Client: The target is small ubiquitin-related modifier, SUMO. The site mixes arginines, acidic residues and glutamines with a few exposed hydrophobic groups. How can an antibody Fv compete with water for such a polar surface?

Target: MAEEKPKEGVKTENDHINLKVAGQDGSVVQFKINRHTPLSKLMKAYCERQGLSMRQIRFRFDGQPINETDTPAQLATEDDDTIVVFQQQT

Starting Fv: VH: QVQLVQSGAEVKKPGASVKVSCKASGYTSTKYWINWVRQAPRQGLEWMGMILPVSGHTRYAQKFKDRVTMTRDTSTSTVYMELSSLRSEDTAVYYCARDDPIGGGYQSLKYWGQGTLVTVSS VL: DIVMTQTPLSLSVTPGQPASISCRSSESLLLYDGLHALYWYLHKPGQPPQLLIYLASKRASGVPDRFSGSGSGTDFTLKISRVEAEDVGVYYCMQDLDLPPTFGGGTKVEIK

This is the structural model for those sequences.
């Protein structure tokens, strides 16, 4: 399981879920996140870990783009749900 | 088969509000976004916003964000779109439409309600 | 917002003849697998919009094979190989790459 920060500081609680982030190359990175935390934290952590730019990356859940302020609770994500990442090419 | 049935036509005066309903049947999941799209006379189609019934989370087009409110009642499988401070240019047919997943993290608007004519006149 | 531009604004077609509708986007609609976030709808009077083509080139269920979509990047085309009376209406392209989804201005197809 991948984490953005040192393992201490995030604990599994009723308000935390595991989310998968699936890249175009078939890679999967897992994150633990509080259900009420903006998904922008997950997106930023993913980009930092992968060495990618937020400007050229799109994140989607259930076919919809994810806004920076969206939370897992607002999108009704569940444990082990997958967010898809892709680059927009020009 | 997925069906979206909307409330009937409405006639309103400028400054009033209208609330259009969209009742869903033929599926049980509350995790499909319901979109609202309108068409004014001799105009194209215009996306207004969408709501996710399970959470009540909404996203509104910037043009409408100060006047539109979308709500839901999951016990009756119904979503609502309320547009306030009506103007004559809000005369249009209003449609609800459900997302249809098409793989790869994308979706289409395959299922549409029959439309609701809202007329705003003095 | 991504601007969608359709041409022509209207077509008058002899039955049985082909028709071609162009759609241009202000930004590339290209996706990672070579697909494009571009959709075609037919809006007939008194009916809701009907999905014809999704992801630029894939026909929706129940849509006759005389309808085909093509294009890439910012330029897309809907073709009707033989126009029939039931094809009359206004055709719209739509992008769903970014919120808000945006529609082209429409192309009215008539039988002459």
């Amino acid at each position: 399981m991948a984490e953005e920060k040192p393992k201490e500081g995030v604990k599994t609680e009723n308000d935390h879920i595991n989310l998968k982030v699936a890249g175009q190359d078939g890679s999967v990175v897992q994150f633990k996140i509080n259900r009420h935390t903006p998904l922008s934290k997950l997106m930023k952590a993913y980009c930092e870990r992968q060495g990618l730019s937020m400007r050229q990356i799109r994140f989607r859940f259930d076919g919809q783009p994810i806004n920076e302020t969206d939370t897992p609770a607002q999108l009704a994500t569940e444990d082990d749900d997958t967010i898809v990442v892709f680059q927009q090419q020009t | 088969q997925v069906q979206l049935v909307q409330s009937g036509a409405e006639v309103k005066k400028p400054g009033a509000s209208v609330k259009v309903s969209c009742k869903a049947s033929g599926y049980t999941s509350t995790k499909y976004w319901i979109n609202w799209v309108r068409q004014a006379p001799r105009q194209g189609l215009e996306w207004m916003g969408m709501i996710l019934p399970v959470s009540g989370h909404t996203r509104y087009a910037q043009k409408f964000k100060d006047r539109v409110t979308m709500t839901r009642d999951t016990s009756t499988s119904t979503v609502y779109m309320e547009l306030s401070s009506l103007r004559s240019e809000d005369t249009a047919v209003y449609y609800c439409a459900r997302d249809d997943p098409i793989g790869g993290g994308y979706q289409s608007l395959k299922y549409w309600g029959q439309g609701t004519l809202v007329t705003v006149s003095s | 917002d991504i601007v969608m531009t359709q041409t022509p604004l209207s077509l008058s077609v002899t039955p049985g003849q082909p028709a071609s509708i162009s759609c241009r986007s202000s930004e590339s609609l290209l996706l990672y697998d070579g697909l494009h976030a571009l959709y075609w709808y037919l809006h007939k009077p008194g009916q809701p919009p009907q999905l014809l083509i999704y992801l630029a080139s894939k026909r929706a269920s129940g849509v006759p094979d005389r309808f085909s979509g093509s294009g890439s990047g910012t330029d897309f085309t809907l073709k009707i190989s033989r126009v029939e009376a039931e094809d009359v209406g206004v055709y719209y392209c739509m992008q769903d790459l970014d919120l808000p989804p945006t529609f082209g201005g429409g192309t009215k197809v008539e039988i002459k």

Consultant: It has to repay the cost of displacing that water with hydrogen bonds, matched charges and close packing. All structures and binding effects here are computed predictions, not laboratory measurements. Binder residues carry HC for heavy chain or LC for light chain, and unprefixed residues are the target's. Numbering is sequential along each chain.

Client: Will HC H57G+K110Y let the binder engage the target more strongly?

Consultant: No, less strongly, by prediction. HC H57, in CDR-H2, hydrogen-bonds to D70 and rests against Q74, while HC K110 has no steady target contact. The mutant cannot be placed reliably. Removing the side chain beside Q74 may be costly, but the replacements are not separated. The starting Fv remains the baseline, the best design so far, on which each mutant is built.

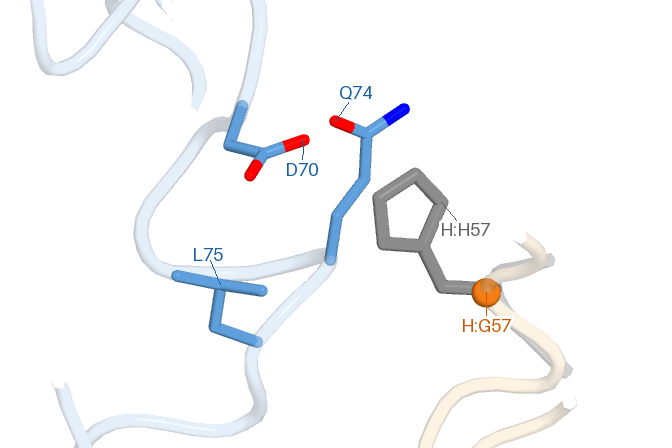
HC H57G is overlaid on the baseline pose, with the old side chain gray, the new residue orange, and target D70, Q74 and L75 blue. In every panel, a dashed line is a polar contact in that particular model; the description keeps to bonds found in a majority of the models.

Client: Suppose HC D99S+G104K is introduced. What happens to binding?

Consultant: It is predicted to improve greatly, making this the baseline. In CDR-H3, HC D99 hydrogen-bonds to Q64, which serine only grazes. HC K104 finds no steady partner, and packing by HC M50 on Q64 and HC Y106 on F86 disappears. These contacts don't explain the gain. Removing a carboxylate that is costly to bury is one possibility.

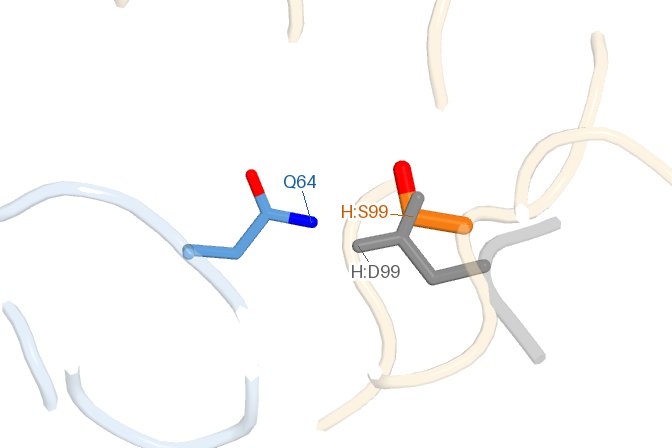
HC D99S is shown with target Q64.

Client: So if I introduce HC K31D, does binding go down?

Consultant: Yes, predicted binding drops sharply. HC K31, in CDR-H1, forms a salt bridge with E78, and the mutant has no dependable pose. This lone replacement reverses the charge, so attraction probably gives way to repulsion between two acids.

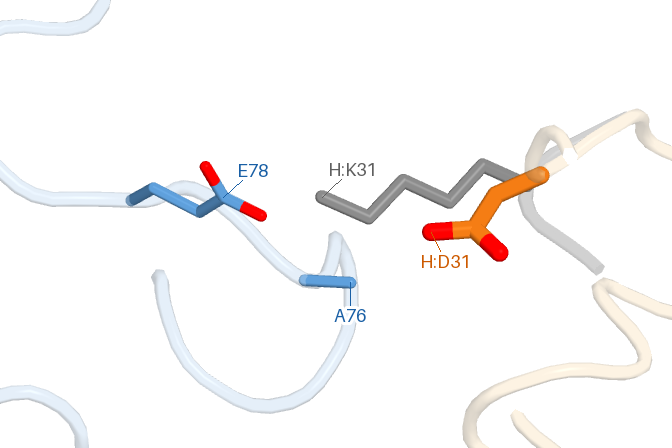
HC K31D is overlaid on the baseline pose near target A76 and E78.

Client: Does HC S55G + LC E27L disrupt association with the target?

Consultant: Yes, modelled association is badly disrupted. HC S55, in CDR-H2, fits against Q74 and hydrogen-bonds to its backbone, whereas LC E27 only brushes R58 and Q88. No reliable complex emerges. Losing the serine hydroxyl is a plausible cause, though not an isolated one.

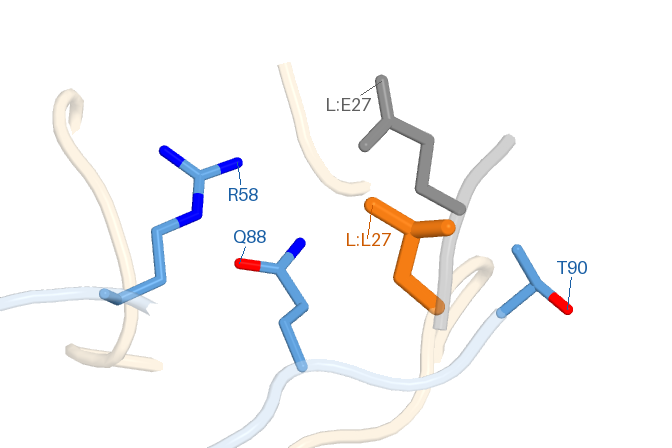
LC E27L is shown with target R58, Q88 and T90.

Client: I need a binder at least as good as the baseline. Does LC L31Y+L99Y clear that bar?

Consultant: No, it is predicted to fall short. LC L31, in CDR-L1, lies against F86, and LC L99, in CDR-L3, against P65. The tyrosines keep both contacts, adding packing on R60 and a hydrogen bond to Q64 respectively. The contacts therefore leave the loss unexplained; the larger rings may carry a cost in strain or desolvation.

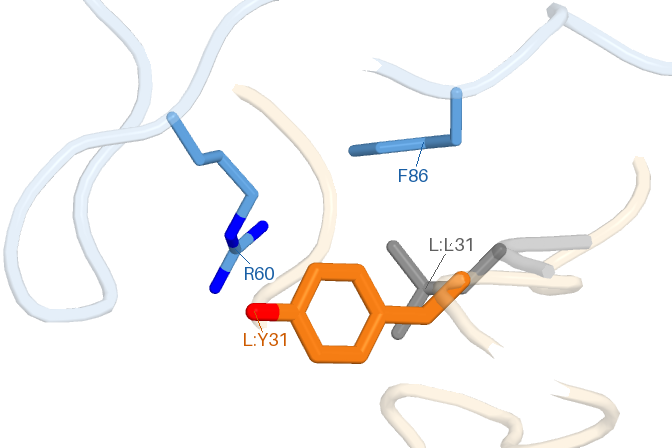
LC L31Y is shown with target R60 and F86.

Client: Will the target be bound less tightly after HC S55G + LC L31K?

Consultant: Yes, far less tightly in the prediction, with no trustworthy pose. Glycine again removes the hydroxyl that binds the Q74 backbone, and lysine puts a charge where leucine covers the hydrophobic F86 ring. Either could be responsible.

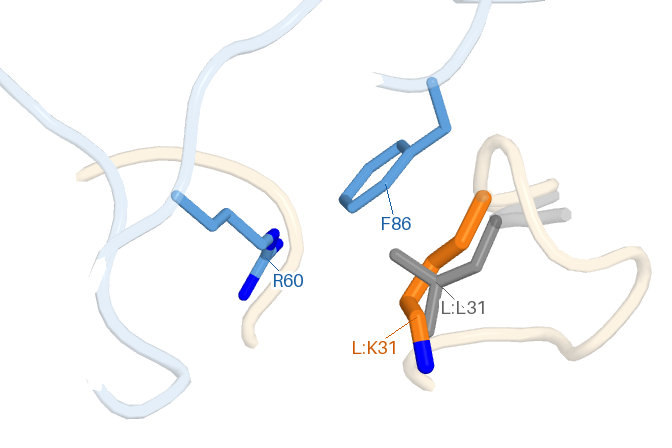
LC L31K is overlaid on the baseline pose near target R60 and F86.

Client: Will HC S55R+R59Y give stronger engagement?

Consultant: No, much weaker engagement is expected. HC R59, in CDR-H2, pairs with D70 and hydrogen-bonds to the P65 backbone. Tyrosine cannot supply that charge, and arginine may be too large for the place of HC S55 beside Q74. Without a reliable mutant structure, both are inferences.

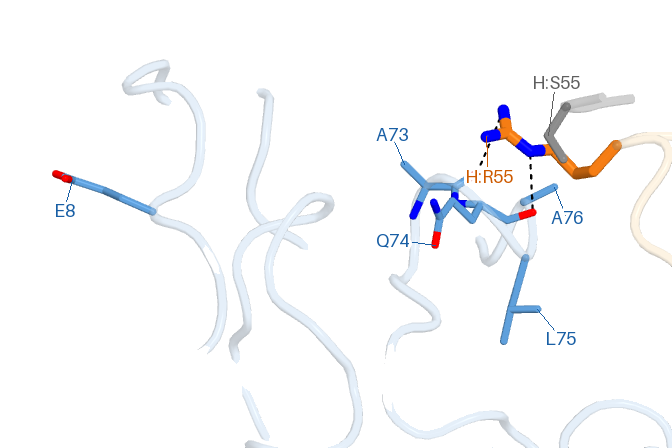
HC S55R is shown with target A73, Q74, L75 and A76.

Client: Suppose LC S28R+L97M+L99N goes in. What happens to binding?

Consultant: The predictions show a large improvement, and this becomes the baseline. LC S28, in CDR-L1, simply rests against Q89 and T90, while arginine hydrogen-bonds to both backbones. In CDR-L3, LC M97 keeps the leucine's backbone bond to R60 and packs against Q88 instead of R58. LC N99 retains the P65 contact and adds a hydrogen bond to N67. These polar partners seem to suit the surface, but the credit belongs to the set.

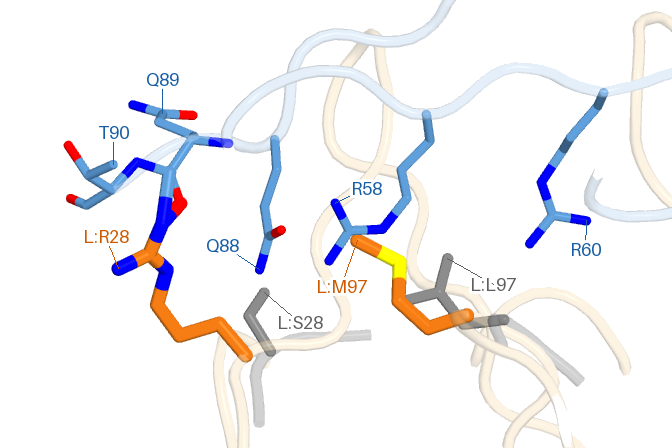
LC S28R+L97M is shown with target R58, R60, Q88, Q89 and T90.

Client: If I introduce HC H57S + LC D96Y+N99T, does binding go down?

Consultant: Yes, computed binding drops. HC S57 still touches Q74 but lacks the bond to D70. In CDR-L3, LC Y96 trades a salt bridge with R60 for contacts with Q64 and P65, and LC T99 hardly reaches P65 or N67. New CDR-L1 contacts with F86 and Q87 apparently fail to compensate.

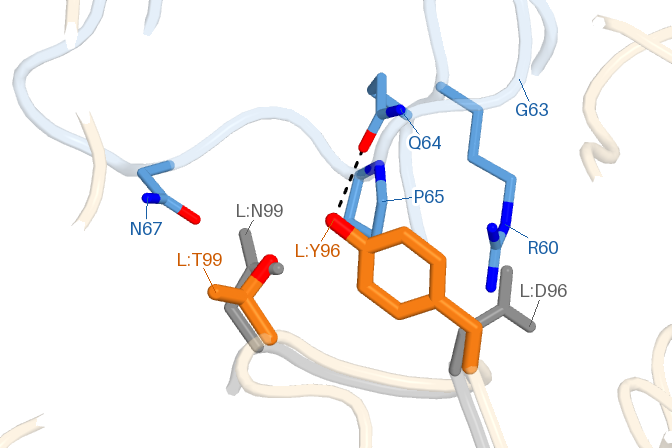
LC D96Y+N99T is shown with target R60, Q64, P65 and N67.

Client: Does HC K31Q+W33S + LC R28S disrupt association?

Consultant: Yes, association is predicted to suffer. Neutral HC Q31 gives up the E78 salt bridge. Also in CDR-H1, HC S33 hydrogen-bonds to Q64 where tryptophan provides a broad packing face. LC S28 bonds to Q88 and Q89 but releases T90. Other contacts shift both ways, so blame is shared, although the result fits a preference for positive charge near E78.

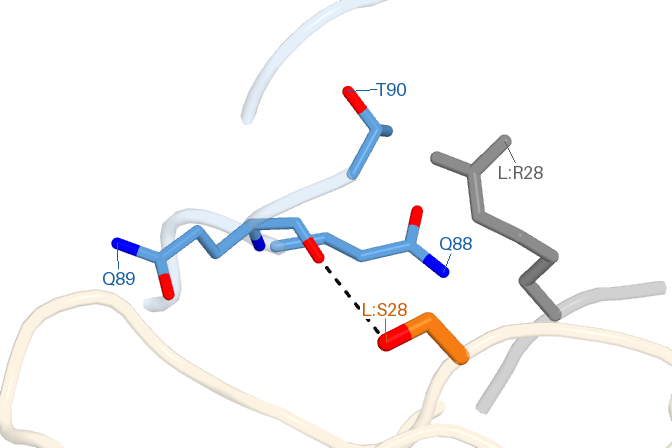
LC R28S is shown with target Q88, Q89 and T90.

Client: Does HC K31F + LC R28I+A37Q at least match the baseline?

Consultant: No, it falls far short in the predictions. HC F31 leans on A76 instead of pairing with E78. LC I28 still touches T90, but its side chain cannot donate hydrogen bonds. LC Q37, in CDR-L1, just grazes R60, where alanine has no steady contact. CDR-H3 contacts also rearrange. Hydrophobic packing seems a poor substitute for the lost polar pairings here.

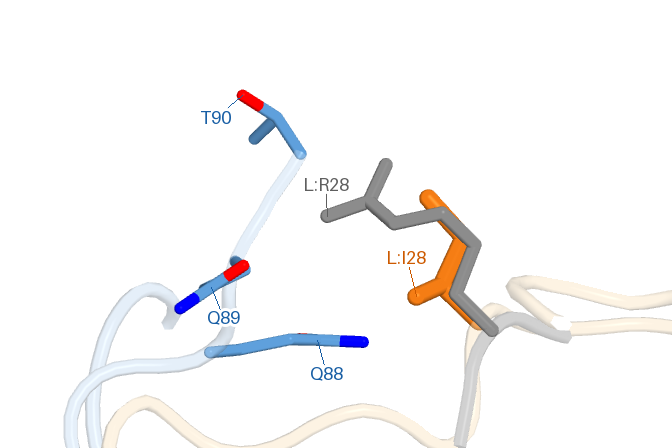
LC R28I is shown with target Q88, Q89 and T90.

Client: Will the target be bound less tightly after LC Y32E?

Consultant: No, more tightly, as modelled, and this becomes the baseline. LC Y32, in CDR-L1, lies against Q24 and F86. Glutamate keeps both contacts, reaches Q87 and Q89, and hydrogen-bonds to the Q87 backbone through both its own backbone and its side chain. LC L30 gains a backbone pairing with Q89 and LC D33 meets F86, although LC M97 loses its bond to R60. This single replacement probably lets the loop settle along the target's strand.

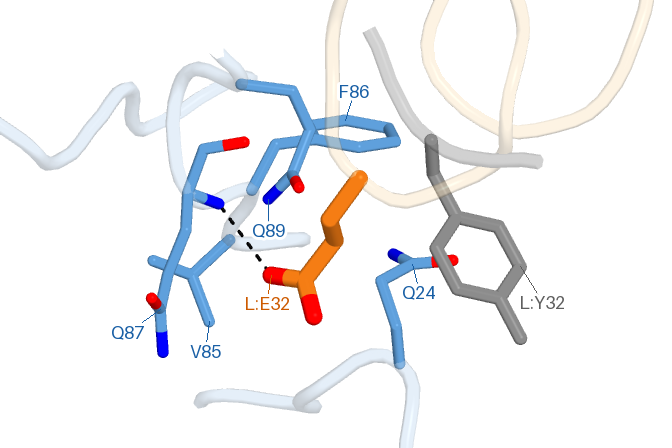
LC Y32E is shown with target Q24, F86, Q87 and Q89.

Client: Will HC S55I+Y106Q + LC D96Y let the binder engage more strongly?

Consultant: No, less strongly, by prediction. HC I55 touches Q74 and A76 without the serine's hydrogen bond. In CDR-H3, HC Q106 only skims F86, against which tyrosine packs. LC Y96 again exchanges the R60 salt bridge for Q64 and P65 contacts. Each replacement surrenders something, so the cause is unresolved.

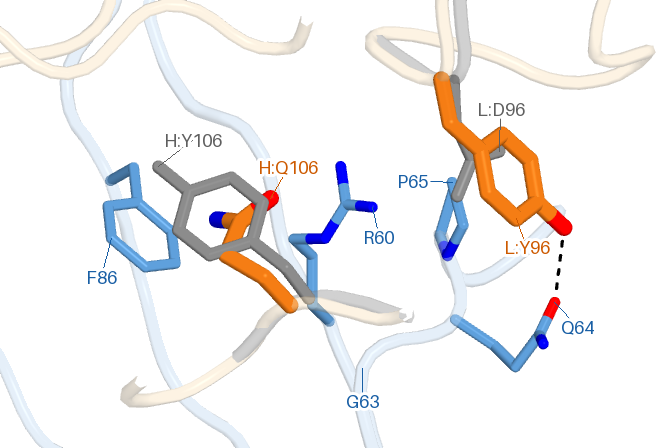
HC Y106Q + LC D96Y is shown with target R60, Q64, P65 and F86.

Client: Suppose I introduce HC W33Y+S55Q + LC E32L. What happens?

Consultant: Binding is expected to weaken greatly, and no credible pose emerges. Leucine cannot make the glutamate's side-chain bond to Q87, tyrosine offers Q64 a smaller ring than tryptophan, and glutamine may be too long to mimic serine at Q74. Any of these could contribute.

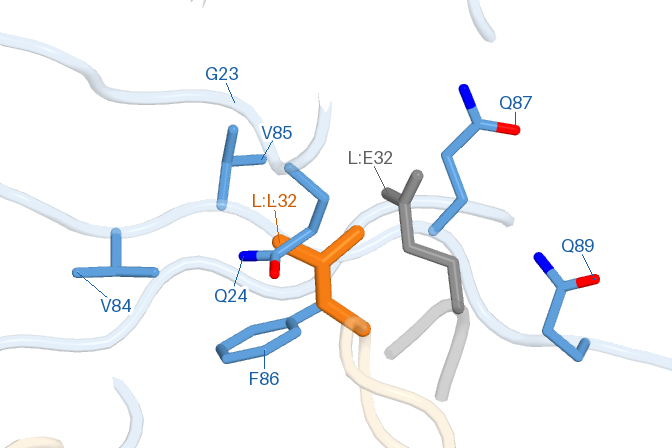
LC E32L is overlaid on the baseline pose near target Q24, F86, Q87 and Q89.

Client: So with LC R28L+L30D, does binding go down?

Consultant: No, predicted binding holds about steady, and the baseline stays. LC L28 loses the arginine's hydrogen bonds to the target's tail, Q88 to T90. LC D30 preserves the leucine's packing and backbone pairing with Q89, which may depend little on the side chain. The arginine appears dispensable in this combination.

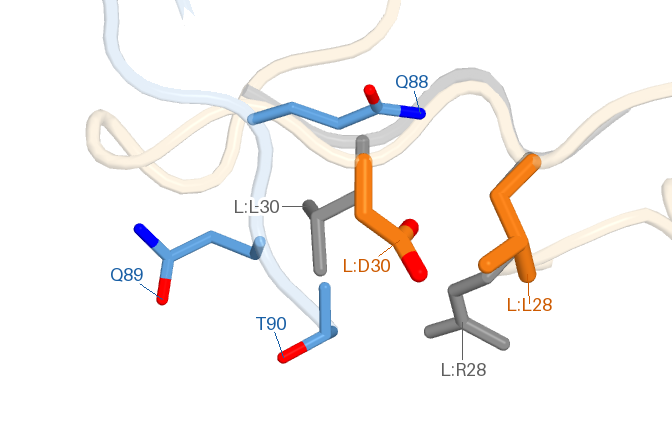
LC R28L+L30D is shown with target Q88, Q89 and T90.

Client: Does HC R59S + LC D96S disrupt association?

Consultant: No, computed association is essentially unaffected, so the baseline is kept. The salt bridges to D70 and R60 both vanish, as does the bond to P65. However, HC S59 hydrogen-bonds to N67, LC S96 keeps its backbone bond to R60, and LC M97 regains one. Those may compensate, or the salt bridges may offer little advantage over water.

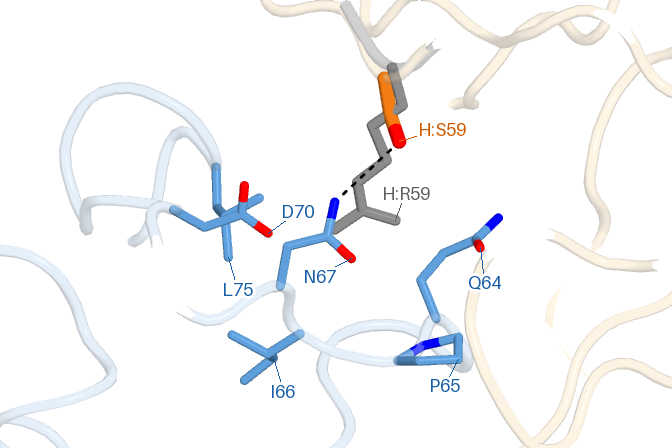
HC R59S is shown with target P65, N67 and D70.

Client: I need to equal the baseline or better. Does HC H57L + LC R28S clear that bar?

Consultant: Yes, it roughly matches it in the predictions, without displacing it. HC L57 loses the D70 hydrogen bond but still lies against Q74. LC S28 lets go of T90 while holding Q88 and Q89. This suggests that the bulk of HC H57 matters more than its hydrogen bond.

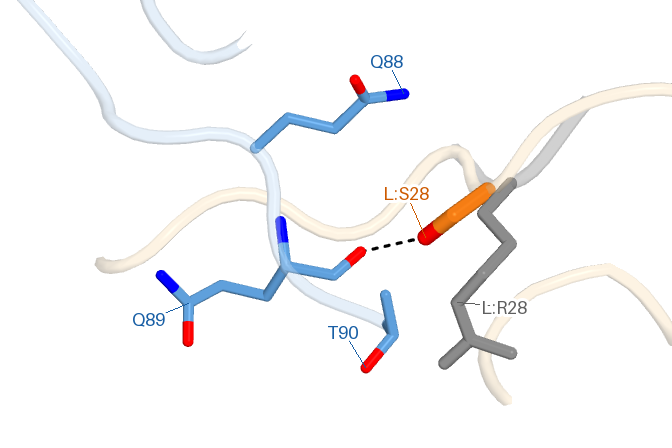
LC R28S is shown beside target Q88, Q89 and T90.

Client: Will the target be bound less tightly after HC R59N+Y106E?

Consultant: Yes, far less tightly, as modelled. HC N59 loses the P65 and D70 interactions and scarcely reaches N67. HC E106 gives up the packing against F86, and CDR-L1 loses bonds to the tail. Since another mutant tolerates losing HC R59, replacing the aromatic ring with a charge is the likelier cause, though unproven.

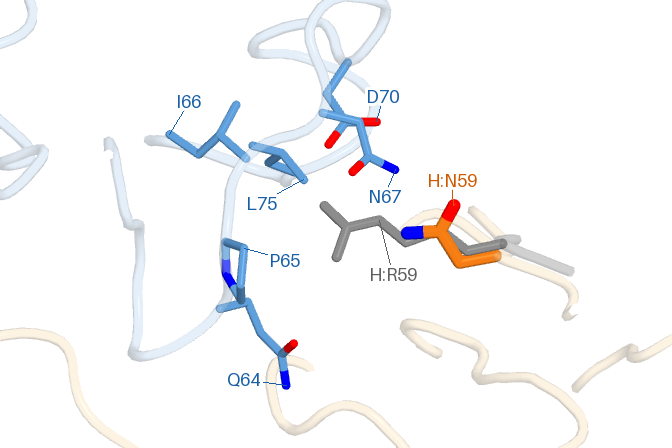
HC R59N is shown with target P65, N67 and D70.

Client: Which design ranks best overall?

Consultant: The one carrying HC D99S+G104K + LC S28R+Y32E+L97M+L99N. It is predicted to bind far better than the start, with a confidently modelled interface.

Its sequence: VH: QVQLVQSGAEVKKPGASVKVSCKASGYTSTKYWINWVRQAPRQGLEWMGMILPVSGHTRYAQKFKDRVTMTRDTSTSTVYMELSSLRSEDTAVYYCARSDPIGKGYQSLKYWGQGTLVTVSS VL: DIVMTQTPLSLSVTPGQPASISCRSSERLLLEDGLHALYWYLHKPGQPPQLLIYLASKRASGVPDRFSGSGSGTDFTLKISRVEAEDVGVYYCMQDMDNPPTFGGGTKVEIK

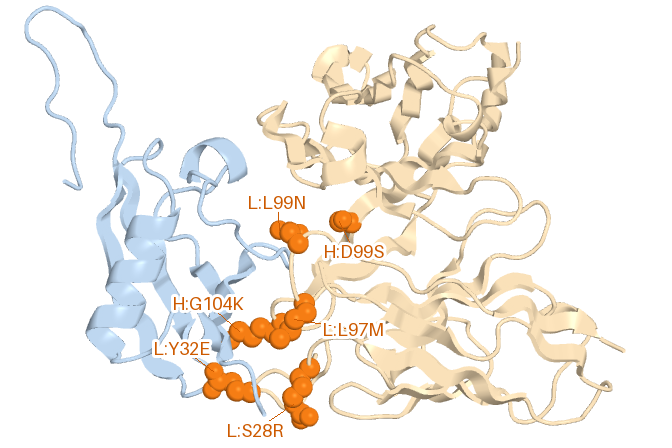
The whole final complex shows the target in pale blue and the binder in pale orange, with side chains that differ from the start as orange spheres.

Client: What does this target want from a binder?

Consultant: The predictions favor a positive side chain at HC 31, facing E78, and glutamate at LC 32, bonding to the Q87 backbone. Single replacements support both.

The remaining preferences come from combinations and are less certain. Around F86, the predictions favor leucine at LC 31 and an aromatic ring at HC 106. Beside Q74, they favor a small hydroxyl side chain at HC 55 and some bulk at HC 57, with tryptophan at HC 33 against Q64. HC S99 and HC K104 are favored together, as are LC R28, LC M97 and LC N99.

The main things to avoid are an acid facing E78, a charge replacing LC L31 or HC Y106, and glycine or a large residue at HC 55. The salt bridges from HC R59 and LC D96, and the arginine at LC 28, can be given up in some combinations with little predicted cost.